# Minibinder mutations against a Streptomyces DUF6292 family protein

A phenylalanine stands out at this site, in a hydrophobic loop stretch with isoleucine, proline and leucine. The target, a DUF6292 family protein from unclassified Streptomyces (possibly one domain of it), also offers strands and an acidic loop. All complexes here are modeled, and all binding outcomes are predictions rather than measurements.

Target sequence: MTTRKVDSRTLATAVGHYMKAVSKELVSRGIAVGAVRSCGPYKAEEHAFDDVEGEVSVAADGAGRPDYVLHWSGVSGWGIGPDQKIPFLRCARWMHAGLLPQPAQVASFCTSFAQNPSRAGYKDAPTYRYAGEEFPDLVRRLAVHTPAEEQPRISCHAAVSARSSLRRPFLS

Starting binder: MKHVTMGKSEAKRAVRTLKKVQKENPGLSKEELVKEAFKIFKKQAEEGGTQGYTDEEIIQYLEKVVDFAKKNGSFDSVLDMIDQ

In silico complex, binder last:
């Protein structure tokens, strides 16, 4: 493995910017939002299924409805579920719109869930890529959400050597 | 009241860290277990770029995981529940 890998911290920051873009869209629609969170995969090979994730907490309207959490998975994309008293998130519905739908699409999914959970999205989590798979296209696509003042001077970022990679030797 | 939660990968990492520390140090109190697990979890989080949590939120989360594991019998039971 002589190819350069994307730093997990860089990936988590890029995902964080995408979470913030979704959060801003929710706010523009008058929806109260809470924490924005992200994490990247660890460099240690402790768990084959660890991957990048993100989260946007959403406050329920004061109509006695529970709060809920929008979750983003680098494997499955967007899911949503009610905030529960267990120490891990369980998504009740999944959007099934790929890994990186536009923030407006995610906000509409959130609104649909709030109005009628059984009609928003799908019950099963899709698989768009395997956990830990190299994802140069993901980083490039996430970069559109990075504020211009935070982008690196070299905007082209080549990352290679994924298991699913039948791609040409260089394509950014 | 805010509830600190984590996604599937972070939750599993927290549970496994707590399990490892407890196995290596079987006499620790809850407070001691959480304190030691926090050191490991924070170092891993820095390497993986975890963002959006304060140190206090991470500690509170680890405490909740310990309480939840005691209620459900073991850390292994919690890992099984996360994978469901």
């Amino acid at each position: 493995m002589t190819t350069r890998k994307v730093d997990s911290r860089t990936l988590a920051t890029a995902v964080g910017h995408y979470m913030k873009a979704v959060s801003k869209e929710l706010v523009s629609r008058g929806i109260a939002v809470g924490a924005v969170r992200s994490c990247g995969p660890y460099k240690a090979e402790e768990h084959a299924f660890d991957d990048v994730e993100g989260e946007v907490s959403v406050a329920a309207d004061g109509a006695g409805r529970p709060d809920y959490v929008l979750h983003w998975s680098g494997v499955s994309g967007w899911g949503i579920g009610p905030d529960q008293k267990i120490p891990f998130l369980r998504c009740a519905r999944w959007m099934h719109a790929g890994l990186l739908p536009q923030p407006a699409q995610v906000a509409s999914f959130c609104t649909s869930f709030a109005q009628n959970p059984s009609r928003a999205g799908y019950k099963d989590a899709p698989t768009y890529r395997y956990a830990g798979e190299e994802f140069p296209d993901l980083v490039r696509r996430l970069a559109v959400h990075t504020p211009a003042e935070e982008q690196p001077r070299i905007s082209c970022h080549a990352a290679v050597s994924a298991r699913s990679s039948l791609r040409r030797p260089f394509l950014s | 009241m805010k509830h600190v939660t984590m996604g599937k990968s972070e939750a599993k990492r927290a549970v496994r860290t707590l399990k490892k520390v407890q196995k290596e140090n079987p006499g620790l109190s809850k407070e001691e277990l959480v304190k030691e697990a926090f050191k490991i979890f924070k170092k891993q989080a820095e390497e993986g770029g975890t963002q959006g949590y304060t140190d206090e939120e991470i500690i509170q989360y680890l405490e909740k995981v310990v309480d939840f594991a005691k209620k459900n019998g073991s850390f292994d039971s919690v890992l099984d529940m996360i994978d469901q």

The starting minibinder has 84 residues in four helices and their loops. Helix 1 faces the target's His47, Asp50 and Glu53, helix 2 and the following loop run along its Arg37 to Tyr42, and helices 3 and 4 cover its Ile86 to Phe88. Every mutation is in the binder and is made on the reference, the best design so far.

## 1. p.Met6Phe and p.Glu47Arg

Together, p.Met6Phe and p.Glu47Arg likely make the binder neither tighter nor looser than the reference. Binder loop residue 6 keeps its backbone hydrogen bond to the backbone of target Leu89, which needs no particular side chain. Residue 47, in helix 2, only grazes target Ser8 and Arg9 with either charge.

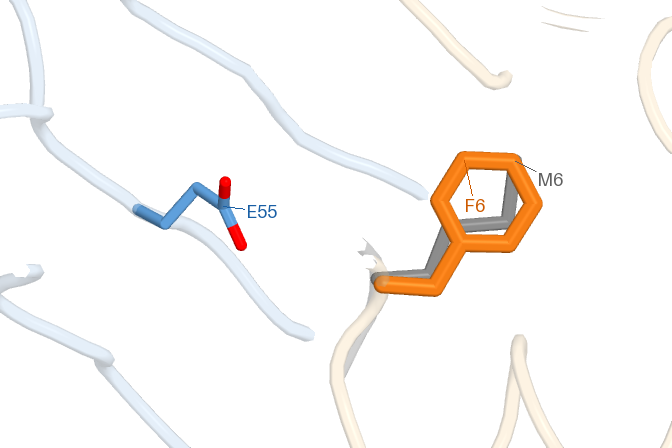
p.Met6Phe near target Glu55, with the old side chain gray, the new one orange and target residues blue. Throughout, dashed lines are the polar contacts of just the one model drawn; the text goes by what most predictions agree on, which may be fewer bonds.

## 2. p.Lys12Ser

Compared with the reference, the binder carrying p.Lys12Ser shows no change in predicted affinity. The helix 1 lysine has no lasting target contact and serine just brushes target His47, so little seems at stake.

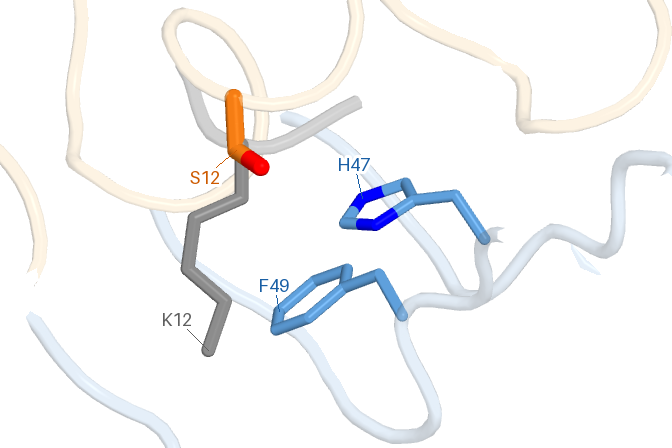
p.Lys12Ser with target His47 and Phe49.

## 3. p.Glu47Asp and p.Tyr61Leu

With p.Glu47Asp and p.Tyr61Leu, predicted binding stays put. Binder residue 47 remains peripheral. In helix 3, leucine gives up tyrosine's packing and hydrogen bond with target Pro87. Binder Met6 gains a backbone bond to that proline and Ala11 meets target Phe88, which may compensate.

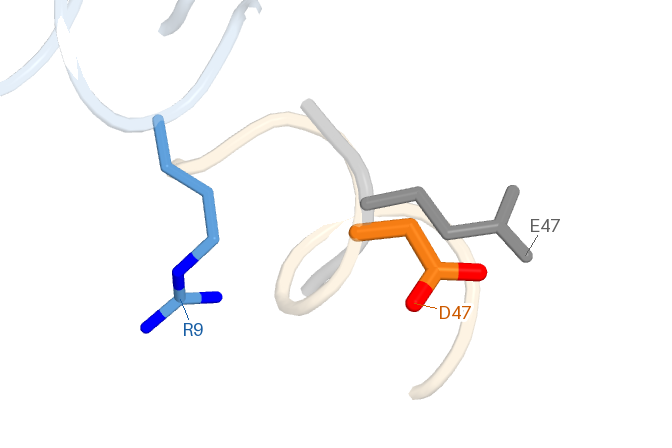
p.Glu47Asp beside target Arg9.

## 4. p.Val78Leu

The p.Val78Leu variant is predicted to bind much like the reference. The longer helix 4 side chain rests against target Pro87 and Phe88, where valine hardly reaches. Binder Phe68 loses target Phe88 and binder Gln44 loses target Tyr42, suggesting an even trade.

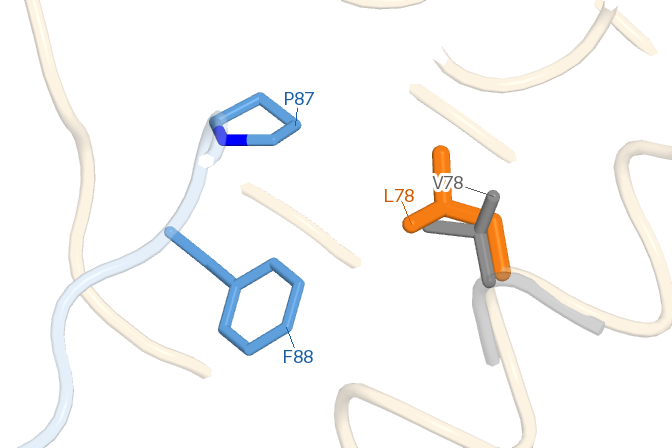
p.Val78Leu with target Pro87 and Phe88.

## 5. p.Arg16Met and p.Gln44Tyr

With p.Arg16Met and p.Gln44Tyr, the modeled complex seems just as tightly bound. In helix 1, methionine still lies against target His47 but lacks arginine's hydrogen bond. In helix 2, tyrosine takes over glutamine's contact with target Tyr42, and the pair shows no benefit from the added ring.

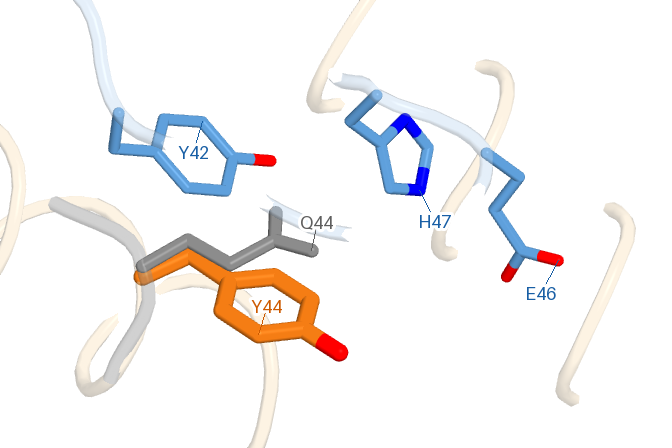
p.Gln44Tyr with target Tyr42, Glu46 and His47.

## 6. p.Thr5Lys and p.Ser9Tyr

p.Thr5Lys and p.Ser9Tyr likely leave binding as tight as in the reference. Replacing a lightly engaged loop threonine, lysine forms a salt bridge with target Asp83 and hydrogen bonds to the nearby backbone. In helix 1, tyrosine keeps serine's contacts with target Asp50 and Glu53 and adds Asp51 and Ala131. These added contacts do not explain the flat result.

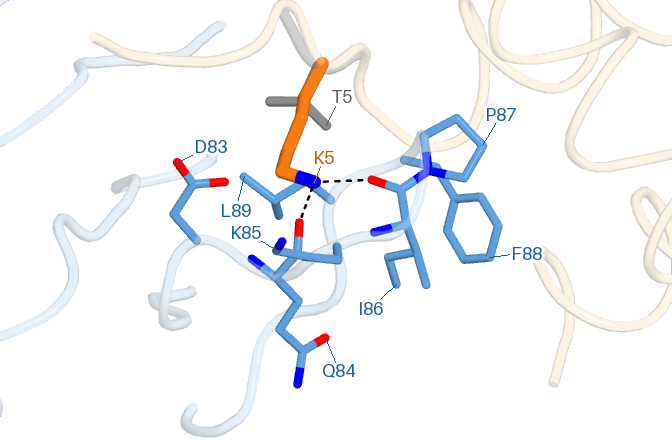
p.Thr5Lys along the target segment from Asp83 to Leu89.

## 7. p.Met81Gln

The binder carrying p.Met81Gln shows about the same computed affinity as the reference. This helix 4 position swaps a backbone hydrogen bond to target Arg90 for packing against target Phe88, apparently at no net cost.

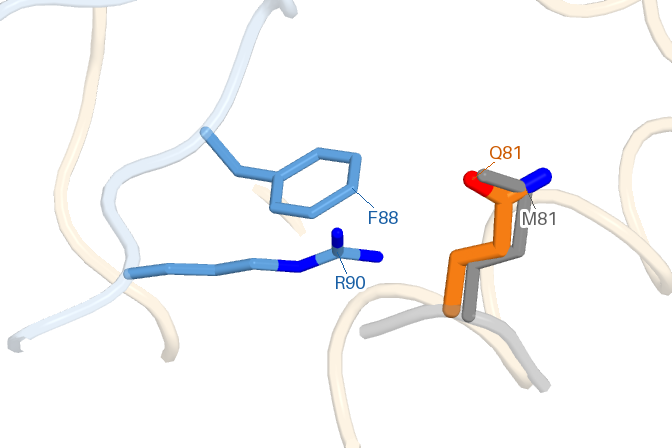
p.Met81Gln with target Phe88 and Arg90.

## 8. p.Arg16Ala and p.Ile82Met

If you make p.Arg16Ala and p.Ile82Met, predicted binding holds steady. Alanine still touches target His47, so arginine's hydrogen bond again looks dispensable, though a new salt bridge from binder Lys20 to target Glu45 may help. In helix 4, methionine preserves isoleucine's hydrophobic contact with target Phe88.

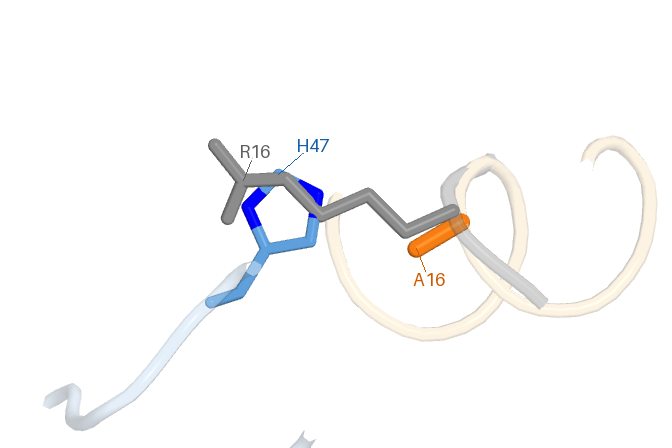
p.Arg16Ala beside target His47.

## 9. p.Gly7Lys and p.Glu46Tyr

The variant with p.Gly7Lys and p.Glu46Tyr is a weaker predicted binder than the reference. Where the loop glycine hardly meets the target, lysine reaches target Cys39 and forms a salt bridge with Asp50, but binder Lys8 and Ser9 lose their backbone hydrogen bonds to target Glu53. Its bulk may displace the start of helix 1. In helix 2, residue 46 also loses its backbone bond to target Arg9, so either mutation could be responsible.

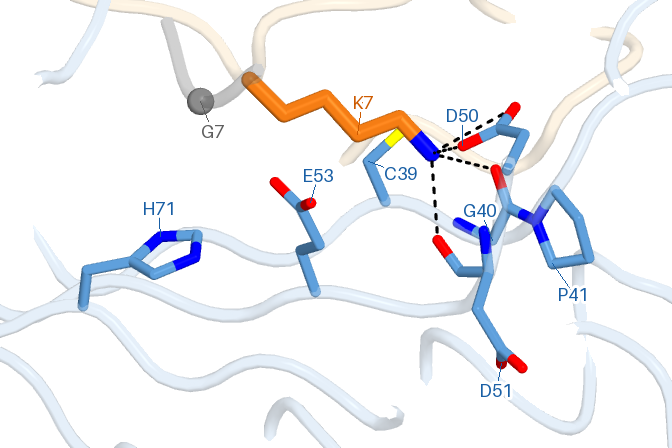
p.Gly7Lys among target Cys39, Gly40, Asp50, Asp51 and Glu53.

## 10. p.Thr5His

With p.Thr5His, the modeled complex seems as tightly bound as before. Histidine replaces threonine's glancing contacts with packing and a hydrogen bond to target Asp83. As with lysine, reaching this possibly solvent-exposed carboxylate brings no evident reward. The starting design remains the reference.

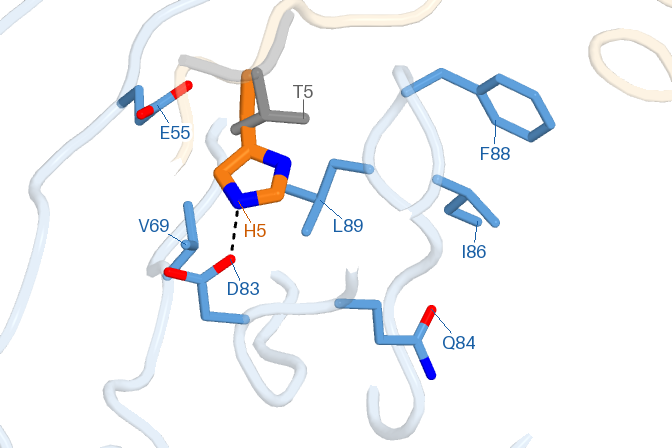
p.Thr5His with target Asp83, Ile86, Phe88 and Leu89.

## 11. p.Gly48Ser

p.Gly48Ser likely makes the binder tighter than the reference. This helix 2 residue keeps its backbone hydrogen bond with target Gly40 and now also meets target Tyr42. Binder Glu47 gains packing and a hydrogen bond with the same tyrosine. Serine seems small enough to add contact without separating the backbones. This variant becomes the reference.

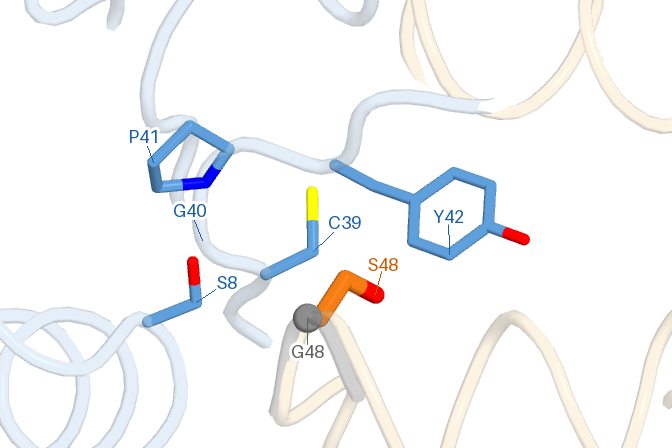
p.Gly48Ser with target Cys39, Gly40, Pro41 and Tyr42.

## 12. p.Gln44Ile and p.Glu63Ser

Compared with the reference, the binder carrying p.Gln44Ile and p.Glu63Ser gains predicted affinity. Isoleucine gives target Tyr42 a compact nonpolar partner, while helix 3 residue 63 stays clear of the target. Binder Arg13 gains a salt bridge with target Asp50 and a hydrogen bond to the Gly40 backbone, though binder Glu47 loses its hydrogen bond and Thr50 leaves target Cys39. Neither mutation is tested alone, and both are carried forward.

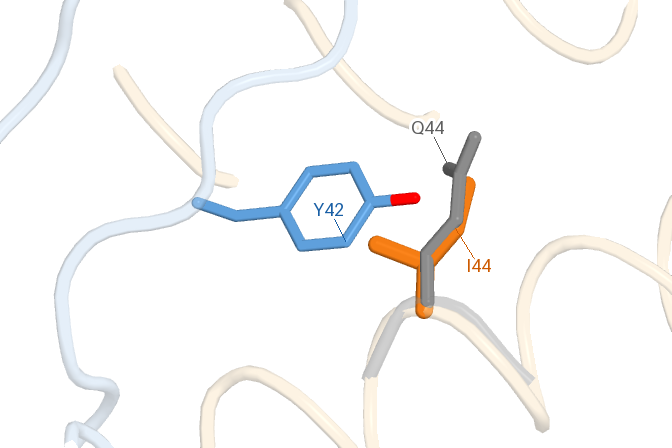
p.Gln44Ile beside target Tyr42.

## 13. p.Gly52Lys

If you make p.Gly52Lys, predicted binding goes down sharply. In the loop after helix 2, glycine hydrogen-bonds through its backbone to target Arg37. Lysine loses that bond and only skims target Val36, and binder Gln51 loses its bond to target Thr13. The loop may need glycine's small size or backbone freedom. The reference stands.

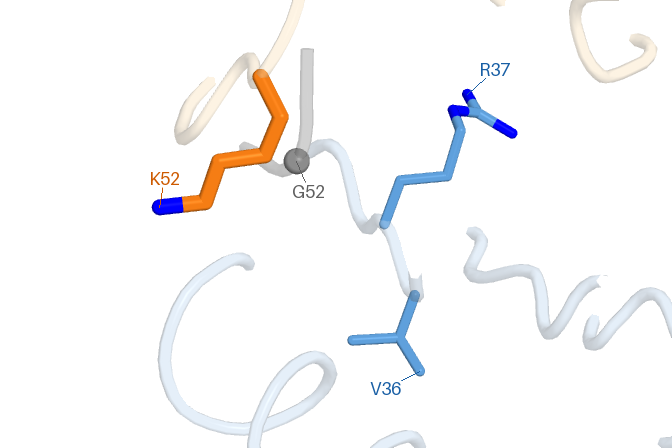
p.Gly52Lys with target Val36 and Arg37.

## 14. p.Lys8Arg and p.Glu46Lys

The variant with p.Lys8Arg and p.Glu46Lys is no different from the reference in predicted binding. Arginine keeps the positive charge in helix 1 and firms up a faint contact with target Glu53, but through its backbone. Binder residue 46 scarcely reaches target Arg9 before or after, which may be why reversing its charge is tolerated.

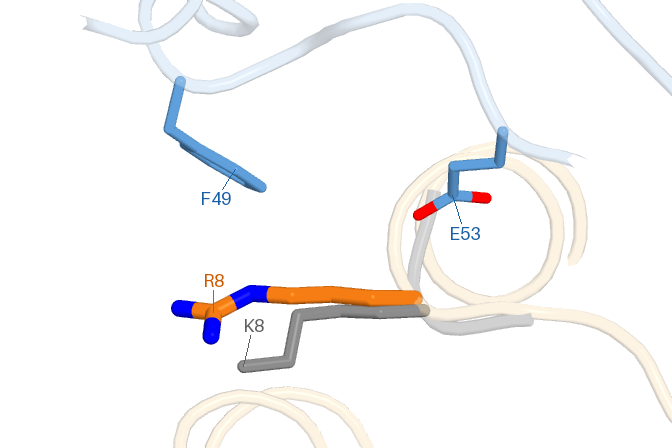
p.Lys8Arg with target Phe49 and Glu53.

## 15. p.Thr5Val and p.Gly52Asn

With p.Thr5Val and p.Gly52Asn, the modeled complex seems more loosely bound, and the reference stands. Valine lies against target Phe88 and Leu89 but lacks the hydrogen bond that threonine now makes to the Phe88 backbone. Asparagine keeps the bond to target Arg37 and adds one to the Val36 backbone. Losing glycine may again strain the loop, although valine could share the blame.

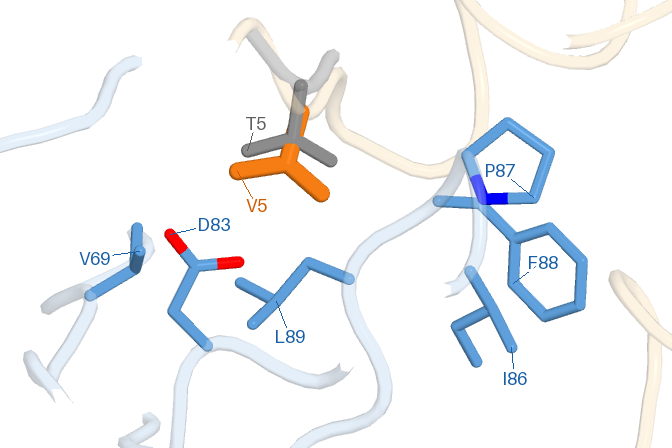
p.Thr5Val with target Ile86, Pro87, Phe88 and Leu89.

## 16. p.Lys64Leu and p.Gln84Leu

p.Lys64Leu and p.Gln84Leu likely neither tighten nor loosen binding. Helix 3 residue 64 has no persistent target contact in either form. At the binder's C terminus, leucine cannot keep glutamine's hydrogen bond to target Arg90, which appears to matter little.

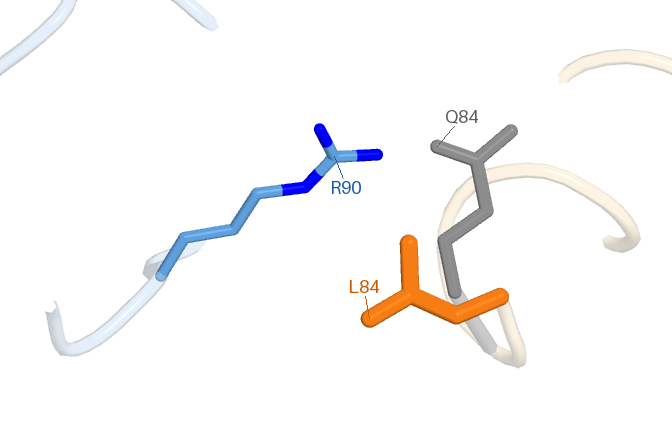
p.Gln84Leu beside target Arg90.

## 17. p.Ser9His and p.Glu10Gln

Compared with the reference, the binder carrying p.Ser9His and p.Glu10Gln shows a gain in predicted affinity. In helix 1, histidine keeps the backbone bond to target Glu53 and extends serine's packing from target Asp50 to Asp51 and Glu53. Glutamine still touches target Cys39 but removes a negative charge near this acidic patch. Tyrosine at position 9 makes similar contacts without a gain, so charge relief may matter, though neither mutation is isolated. Both are kept.

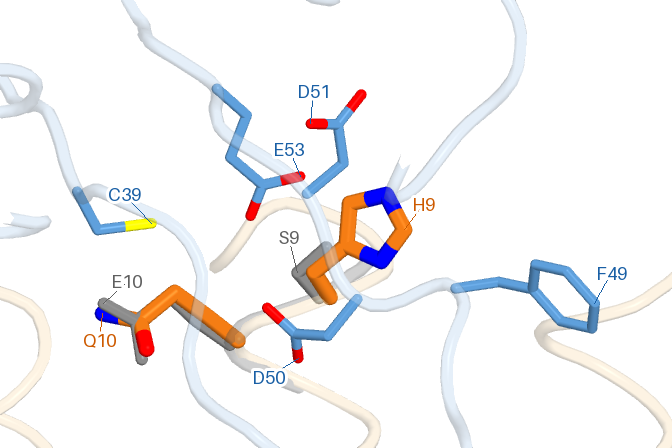
p.Ser9His and p.Glu10Gln with target Cys39, Asp50, Asp51 and Glu53.

## What the predictions favor

The best design combines p.Ser9His, p.Glu10Gln, p.Gln44Ile, p.Gly48Ser and p.Glu63Ser. It is predicted to bind far better than the start, through a confidently modeled interface.

Final binder: MKHVTMGKHQAKRAVRTLKKVQKENPGLSKEELVKEAFKIFKKIAEESGTQGYTDEEIIQYLSKVVDFAKKNGSFDSVLDMIDQ

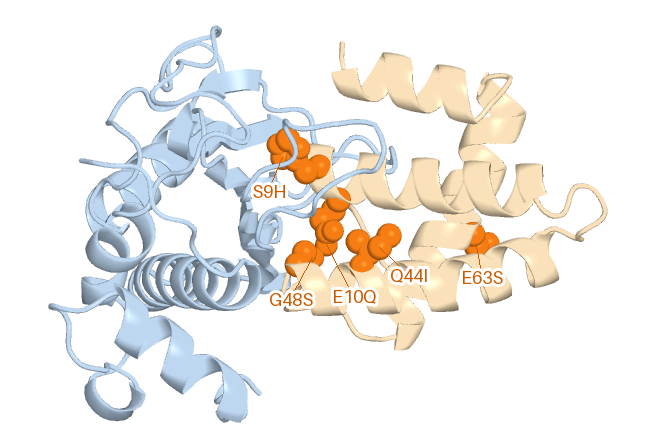
The final complex, with the target pale blue, the binder pale orange and side chains that differ from the start as orange spheres.

The predictions favor a small serine at binder position 48 and, less certainly, isoleucine at 44, both against target Tyr42. Facing the acidic patch of target Asp50, Asp51 and Glu53, they favor neutral or basic side chains, here binder His9, Gln10 and Arg13.

Binder Ser48, Gln51 and Gly52 bond through their backbones to target Gly40, Ser38 and Arg37, with binder Tyr53 and Glu57 also holding Arg37. Binder Tyr61, Val65, Phe68 and Ile82 give the target's Ile86 to Phe88 stretch a largely hydrophobic cover, where the substitutions tried bring no predicted gain.

The predictions argue against replacing binder Gly52 and, more tentatively, against bulk at Gly7. Extra polar contacts at the edge, such as those to target Asp83, appear to add little.